# Design review: a nanobody against a Pirellulaceae thioredoxin

Target, thioredoxin from Pirellulaceae: MVKKISESAFEREVLDADVPVLVDFYANWCAPCRKMTPMLDKLMSEAKGRYKVVKVDTETESELATQYRVTTLPTLIVFTRGRAGKPLVGVQDKLTLMMALGLV

Starting binder, a nanobody (VHH), numbered sequentially along its chain: EVQLQASGGGLVQAGGSLRLSCAASRSMDYFSIMGWYRQAPGKQRELVASIRGADNTNYPDSVKGRFAISRDNAENTVYLQMNSLKPEDTAVYYCNTITWGRRDFWGQGTQVTVSS

This is the structural model for those sequences.
């Protein structure tokens, strides 16, 4: 299960990570977000230390959502060496996420 | 550990402008809030500008409309544009950040002197 992180954990869990981190910005009311859960869980289980997958609840971590201008859910961002990549807005397929993580 | 380097201070005539720069040793993604403070001799340090996220700015009345904080993520730099400067703006200016990890970092000061 993809780990939910808070704003206070963002630096340690995302920015200071020594591998790419896929961050899923979601909300519990977001049905498209829930449809991606099985694929994200599988992607996380396949990581083998090459990347991390985490999620951020935009309802509780509103300052992070504002920081990255998350206005459409889901929005996914890969962080590499402490820097955000291009936002991936809306539902994404596994290949697109793998490309953003630099796996293909 | 975040290092902040403030620059751009100097001597300027009243009514003039200066732009201060604060270069950070980490990407802007680390910072939940960035700010500029100033301290005149014999006075307490006071906030003059802050920015949260992309564009959530805050200014005290004494500088509102004259000062503007902005950020450049590509250069890891925060700016303070100071216009319509007055002698009472004379102070040492410091940049500051609070990271998402709640750690507080300060740059060295840069002197701004506004002559009448």
């Amino acid at each position: 299960m993809v780990k939910k992180i808070s704003e206070s954990a963002f630096e340690r869990e995302v920015l200071d990570a020594d591998v790419p981190v896929l961050v899923d910005f979601y909300a519990n009311w977001c049905a498209p977000c829930r449809k991606m859960t099985p694929m994200l869980d599988k992607l996380m289980s396949e990581a083998k230390g090459r990347y991390k997958v985490v999620k951020v609840d935009t309802e509780t971590e509103s300052e992070l959502a504002t920081q990255y201008r998350v206005t459409t859910l889901p929005t996914l961002i890969v962080f590499t060496r402490g820097r955000a990549g291009k936002p991936l807005v809306g539902v994404q397929d596994k290949l697109t996420l793998m490309m953003a993580l630099g796996l293909v | 550990e975040v290092q902040l380097q403030a620059s751009g201070g100097g001597l300027v005539q009243a009514g003039g402008s200066l732009r201060l720069s604060c270069a950070a040793s980490r990407s802007m993604d680390y910072f939940s809030i960035m700010g500029w403070y100033r301290q005149a001799p014999g006075k307490q340090r006071e906030l003059v500008a802050s920015i949260r996220g992309a564009d959530n700015t805050n200014y005290p009345d004494s500088v509102k409309g004259r000062f503007a904080i902005s950020r450049d993520n590509a250069e890891n730099t925060v700016y303070l544009q100071m216009n319509s400067l007055k002698p009472e703006d004379t102070a040492v200016y410091y940049c500051n950040t609070i990271t998402w990890g709640r750690r507080d970092f300060w740059g060295q000061g840069t002197q701004v002197t506004v002559s009448s």

The site combined the target's helical residues around E7 to D16 and E63 to Y68 with F79 on a strand and R69, G82, R83 and A84 in loops. The binder met it with all its CDR loops and with framework residues N73 and N76.

All structures were computed, as was every judgment that a mutation raised, lowered or preserved binding. Each round mutated the baseline, the best design up to that point.

## Round 1

CDR1 was mutated from Y to P at position 30 and F to N at position 31. Y30 had packed against the target's E11, L15 and G82 and hydrogen-bonded to its D16 and L15 backbone, while F31 had grazed target Q67.

The pair was predicted to strongly disfavor binding. No reliable pose emerged. Losing the aromatic rings or constraining the loop with proline could each have been responsible.

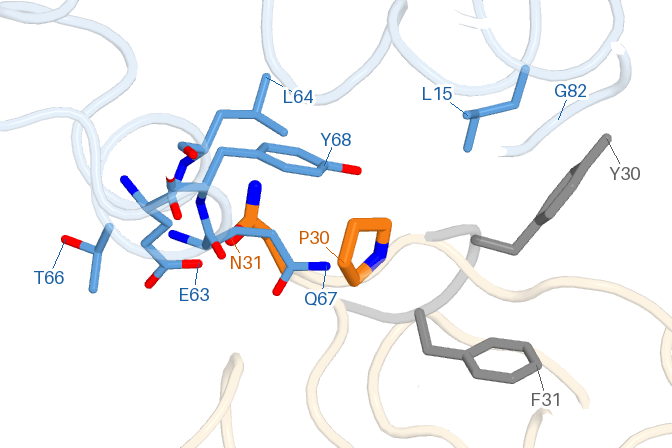
Y to P at position 30 and F to N at position 31, overlaid on the baseline pose near target L15, Q67 and G82, with old side chains gray, new ones orange and target residues blue. The close-ups each come from a single predicted structure, whose polar contacts are dashed; some don't hold up in repeat predictions, and the text doesn't count them.

## Round 2

The mutation was D to F at position 29 in CDR1. D29 had packed against the target's Y68 and R83, hydrogen-bonding to its Y68 and A84 backbone.

After this change, the binder was expected to bind far more loosely. It could not be placed with confidence. Phenylalanine's side chain cannot form those hydrogen bonds, and it lacks the negative charge that probably suited the neighboring arginine.

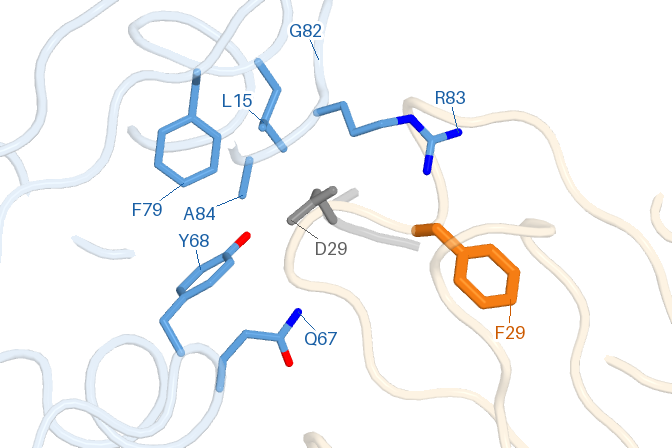
D to F at position 29, overlaid on the baseline pose near target Y68, R83 and A84.

## Round 3

This round paired Y to I at position 30 with G to S at position 53 in CDR2. Y30 had lain against the target's E11, L15 and G82, and G53 had only brushed target Q67.

Together they made for a much worse predicted binder, with no dependable pose. Isoleucine lacks tyrosine's reach and hydroxyl, and serine may have crowded the loop, but the effects could not be separated.

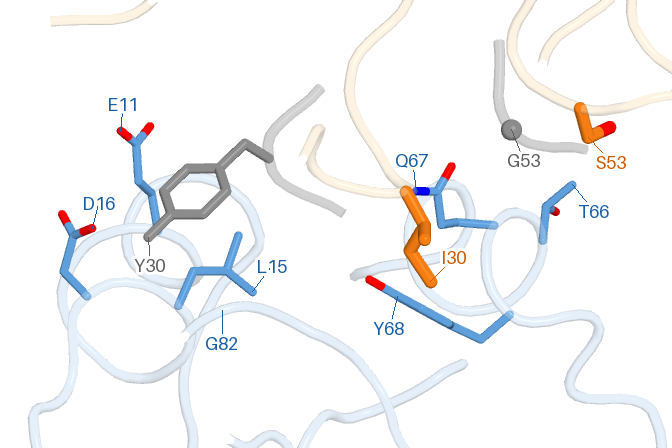
Y to I at position 30 and G to S at position 53, overlaid on the baseline pose near target L15, D16 and Q67.

## Round 4

The mutations were R to K at position 52 in CDR2 and R to G at position 102 in CDR3. R52 had formed a salt bridge with the target's E63, while R102 had no lasting target contact.

The baseline remained the better predicted binder. K52 kept the salt bridge and G102 made no lasting contact, so the contacts did not explain the decline.

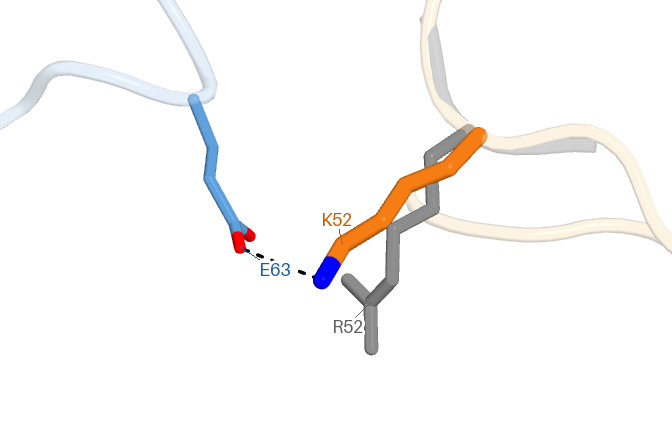
R to K at position 52, with target E63.

## Round 5

CDR2 was mutated from A to P at position 54. A54 had rested against the target's R69.

Carrying this mutation, the modelled complex appeared more stable, and the variant became the baseline. P54 packed against the target's T66 and Q67 as well as R69. Its ring probably covered more of that surface, and may also have stiffened the loop in a useful shape.

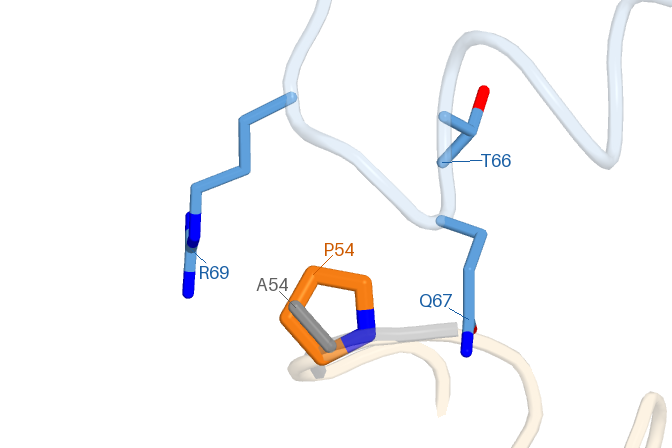
A to P at position 54, with target T66, Q67 and R69.

## Round 6

CDR1 received R to Q at position 26 and Y to N at position 30. In the baseline, R26 had formed a salt bridge with the target's D16, to which Y30 also hydrogen-bonded.

In the prediction, these mutations heavily disfavored binding, and the pose was uncertain. Glutamine gave up the charge and asparagine gave up the ring, so both may have loosened the hold around the target's L15 and D16.

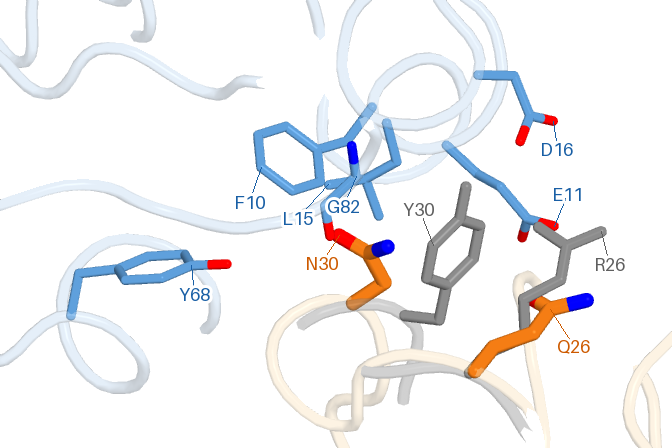
Y to N at position 30 and R to Q at position 26, overlaid on the baseline pose near target E11, L15 and D16.

## Round 7

The mutations were D to Y at position 29 and R to E at position 103 in CDR3. D29 had sat against the target's Y68 and R83, and R103 had formed a salt bridge with target E11.

Afterward, predicted binding was much looser, and no trustworthy pose was found. Tyrosine plausibly failed as phenylalanine had, while E103 may have repelled the target's E11.

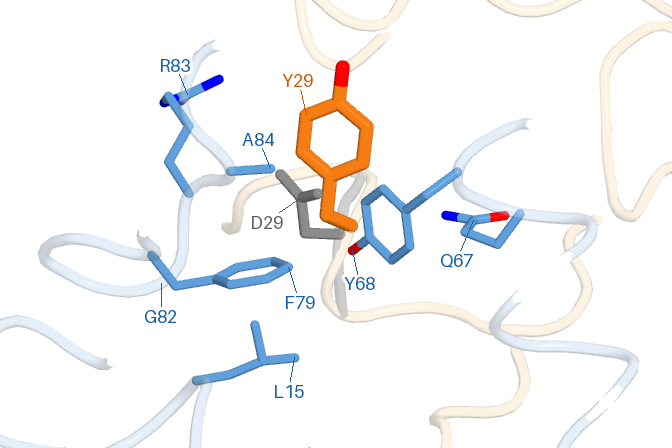
D to Y at position 29, overlaid on the baseline pose near target Y68, R83 and A84.

## Round 8

R to K at position 52 was tried alone. The arginine had paired with the target's E63.

This made for an essentially unchanged predicted binder, and the baseline stayed. K52 preserved the salt bridge, suggesting that either positive side chain served. The decline in round 4 therefore probably came from R to G at position 102, perhaps through a more flexible CDR3, although that baseline had lacked P54.

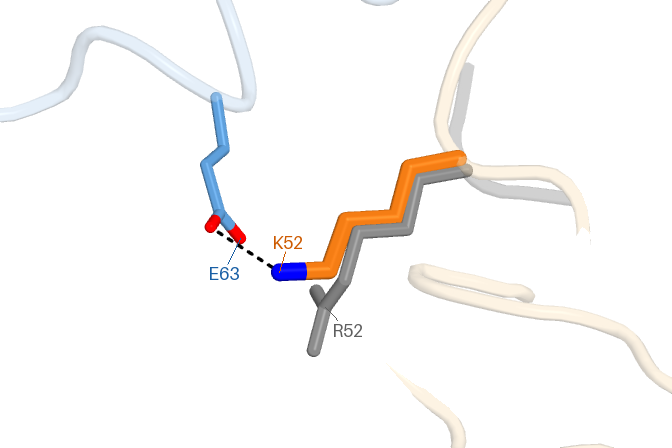
R to K at position 52, beside target E63.

## Round 9

CDR1 was mutated from M to L at position 28. M28 had made only glancing contact with the target's Q67.

The variant roughly matched the baseline in predicted binding and was not kept. L28 had no persistent target contact. Elsewhere, binder D55 gained a salt bridge with target R69 and binder T99 packed against target E11, while binder D29 lost its packing against target R83. These shifts apparently balanced out or mattered little.

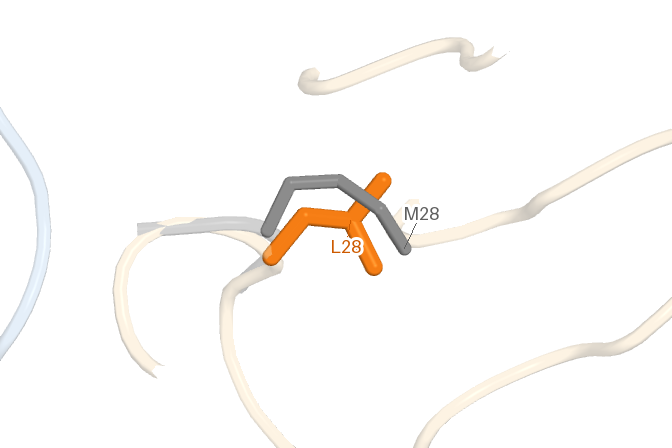
M to L at position 28, with no target residue close enough to draw.

## Round 10

This round combined Y to L at position 30 with P to A at position 54. Y30 had covered the target's E11, L15 and G82, and P54 its T66, Q67 and R69.

With both mutations, the computed complex appeared far less stable and had no convincing pose. Alanine at position 54 had supported a pose in the starting design, so leucine was the likelier main cause.

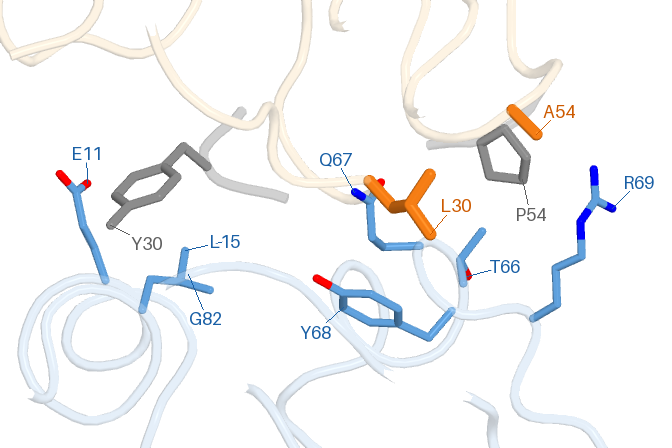
Y to L at position 30 and P to A at position 54, overlaid on the baseline pose near target L15, Q67 and R69.

## Round 11

CDR1 received D to V at position 29 and Y to W at position 30. D29 had hydrogen-bonded to the target's Y68 and A84, and Y30 to its L15 and D16.

The combination was predicted to sharply disfavor binding, leaving the pose unresolved. Valine has no polar group to replace the carboxylate, and tryptophan is larger than tyrosine and lacks its hydroxyl. Either could have disrupted the fit.

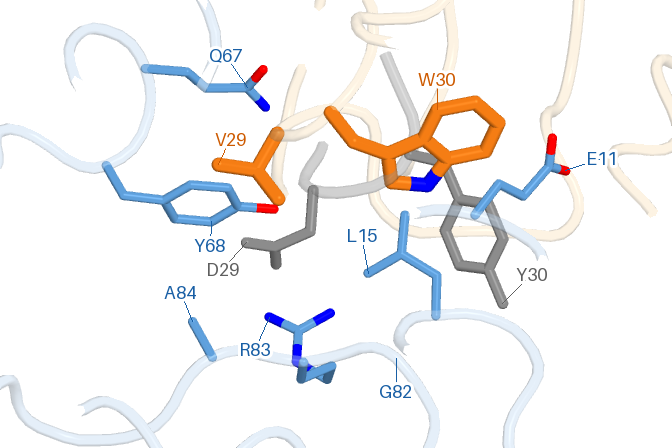
Y to W at position 30 and D to V at position 29, with target L15, Y68 and R83.

## Round 12

The mutation was F to W at position 31. F31 had touched the target's Q67 only lightly.

After the swap, the binder was expected to bind much more weakly, and it could not be positioned reliably. So faint a contact did not explain the loss. The larger ring may have crowded the target's helix or disturbed the binder's own loop.

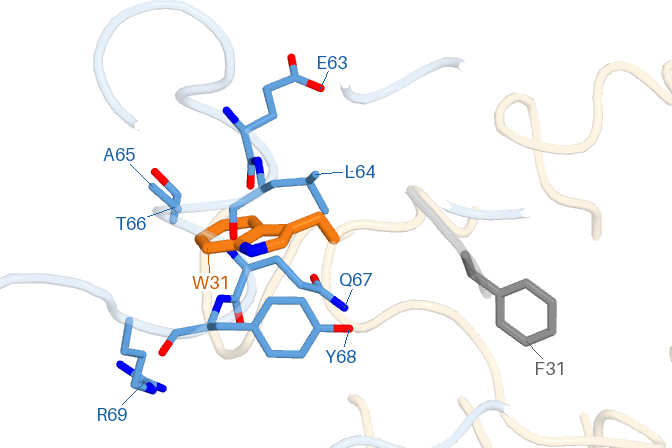
F to W at position 31, overlaid on the baseline pose near target E63, L64, Q67 and Y68.

## Round 13

The mutations were Y to Q at position 30 and D to R at position 55 in CDR2. Y30 had packed and hydrogen-bonded around the target's L15 and D16, while D55 had just reached target R69.

They made for a far worse predicted binder, without a credible pose. Glutamine can hydrogen-bond but offers no ring for packing, and R55 may have been repelled by the target's R69.

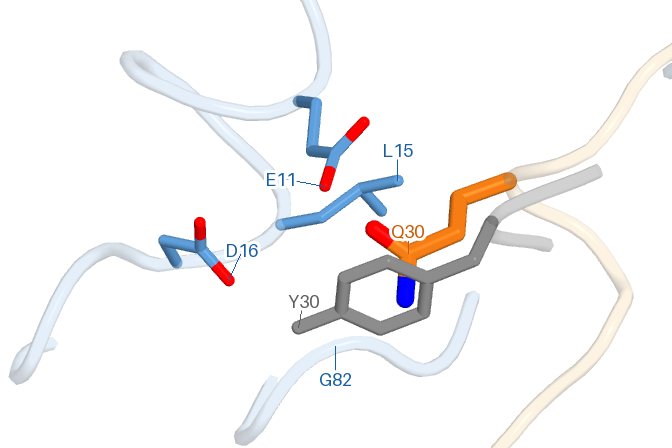
Y to Q at position 30, overlaid on the baseline pose near target E11, L15, D16 and G82.

## Round 14

D to Q at position 29 was tried alone. The aspartate had contacted the target's Y68, R83 and A84.

The baseline was by far the better predicted binder. The variant had no well-defined pose, so polarity alone seemed insufficient. All the replacements at this position were uncharged and bulkier, pointing to a need for aspartate's charge, compactness or both.

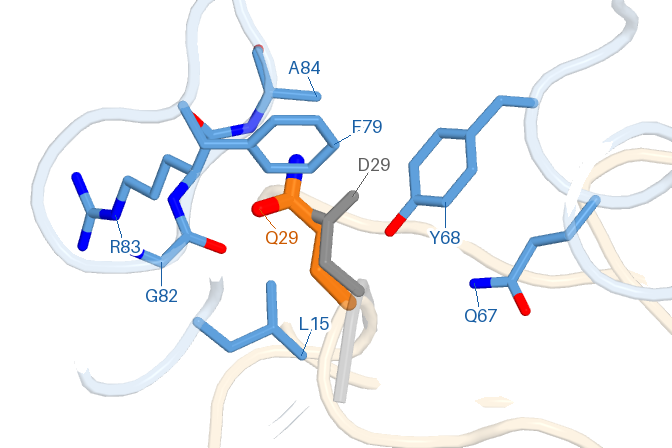
D to Q at position 29, with target Y68, R83 and A84.

## Round 15

CDR2 was mutated from G to R at position 53. The glycine had skimmed the target's Q67.

Carrying the arginine, the modelled complex appeared much less stable, and its pose was unreliable. There may have been no room for a side chain, or the loop may have needed glycine's backbone freedom. Either reading would also fit the serine in round 3.

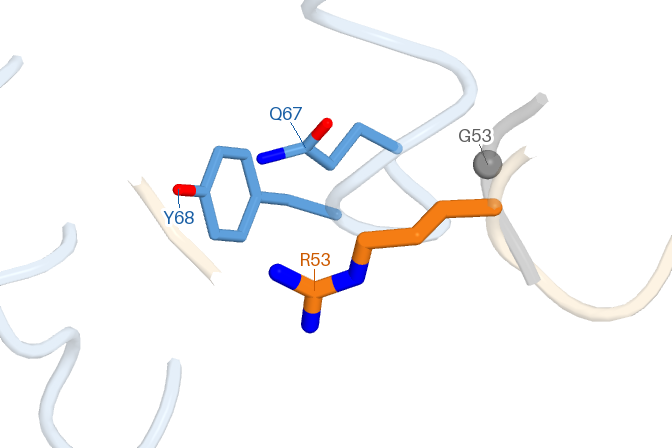
G to R at position 53, with target Q67 and Y68.

## Round 16

The mutations were I to S at position 33 in CDR1 and D to E at position 104 in CDR3. Neither original residue had held a contact with the target.

The pair was predicted to favor binding, and the variant became the baseline. Neither new residue held a contact either, leaving the gain unexplained. An indirect effect on loop shape was possible, but neither mutation could be credited alone.

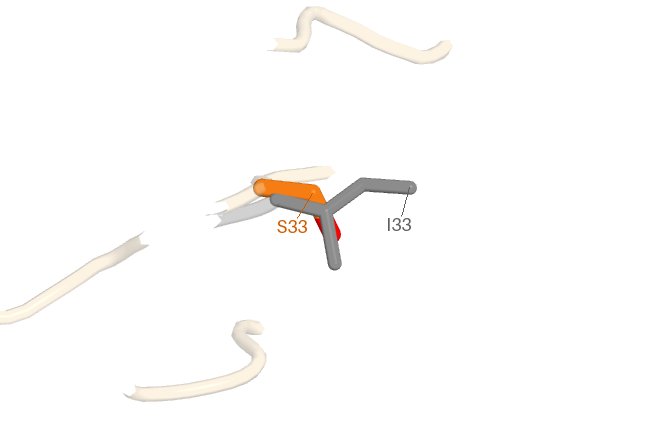
I to S at position 33, with no target residue near enough to draw.

## Round 17

Y to S at position 30 was tried alone. Y30 had packed against the target's E11, L15, D16 and G82 and hydrogen-bonded to its D16 and L15 backbone.

After this mutation, the binder was expected to bind far more loosely, with no secure pose. Serine kept a hydroxyl but lost the ring and its reach. Together with the paired mutations at this position, this suggested that the site needed tyrosine's particular shape and hydrogen bonding.

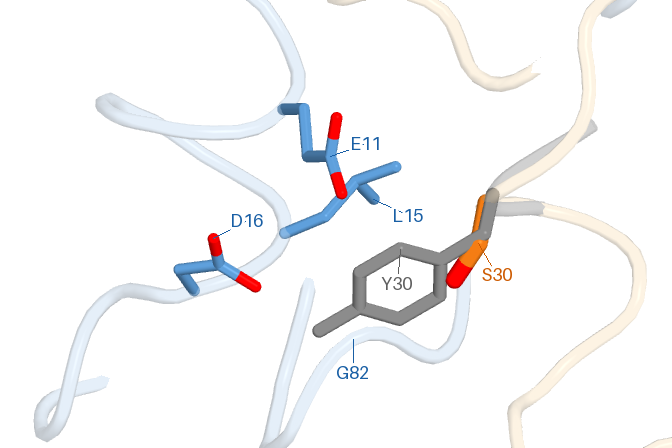
Y to S at position 30, overlaid on the baseline pose near target E11, L15, D16 and G82.

## The final design

The best design came from round 16: EVQLQASGGGLVQAGGSLRLSCAASRSMDYFSSMGWYRQAPGKQRELVASIRGPDNTNYPDSVKGRFAISRDNAENTVYLQMNSLKPEDTAVYYCNTITWGRREFWGQGTQVTVSS

It carried I to S at position 33, A to P at position 54 and D to E at position 104. Its predicted binding was far better than the starting design's, with moderate confidence in the interface. In this model, binder D55 formed a salt bridge with target R69, while the starting bridge between binder R103 and target E11 was no longer seen.

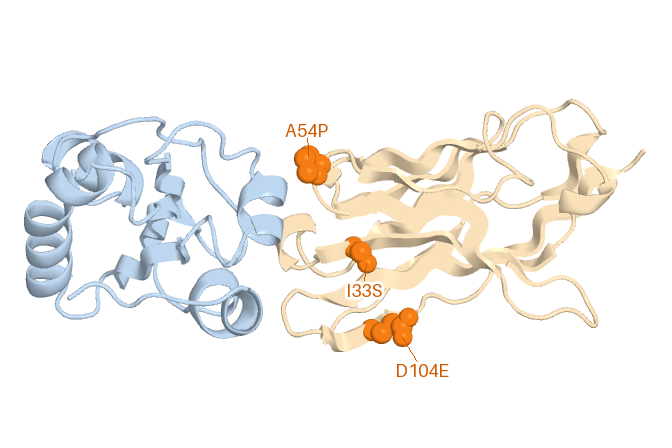
The final complex, with the target pale blue, the binder pale orange and side chains that differ from the start as orange spheres.

## What the target wants

In CDR1, the predictions favored a compact, acidic D29 against the target's Y68, R83 and A84, and an aromatic, hydrogen-bonding Y30 against its E11, L15, D16 and G82. In CDR2, they favored proline at position 54, against target T66, Q67 and R69. Either arginine or lysine at position 52 could pair with target E63. S33 and E104 were supported only as a pair.

Other modelled contacts went untested. Binder W100 packed against the target's E7, F10, E63, L64 and Q67. Hydrogen bonds linked binder T99 and G101 to target E11, binder S27 to target G82, and binder N73 and N76 to target R83.

The predictions argued against replacing the binder's D29 or Y30, enlarging its F31 or G53 despite their faint contacts, and probably placing glycine at position 102. Charge changes at binder positions 26, 55 and 103 appeared only alongside other damaging mutations, so their individual cost remained unknown.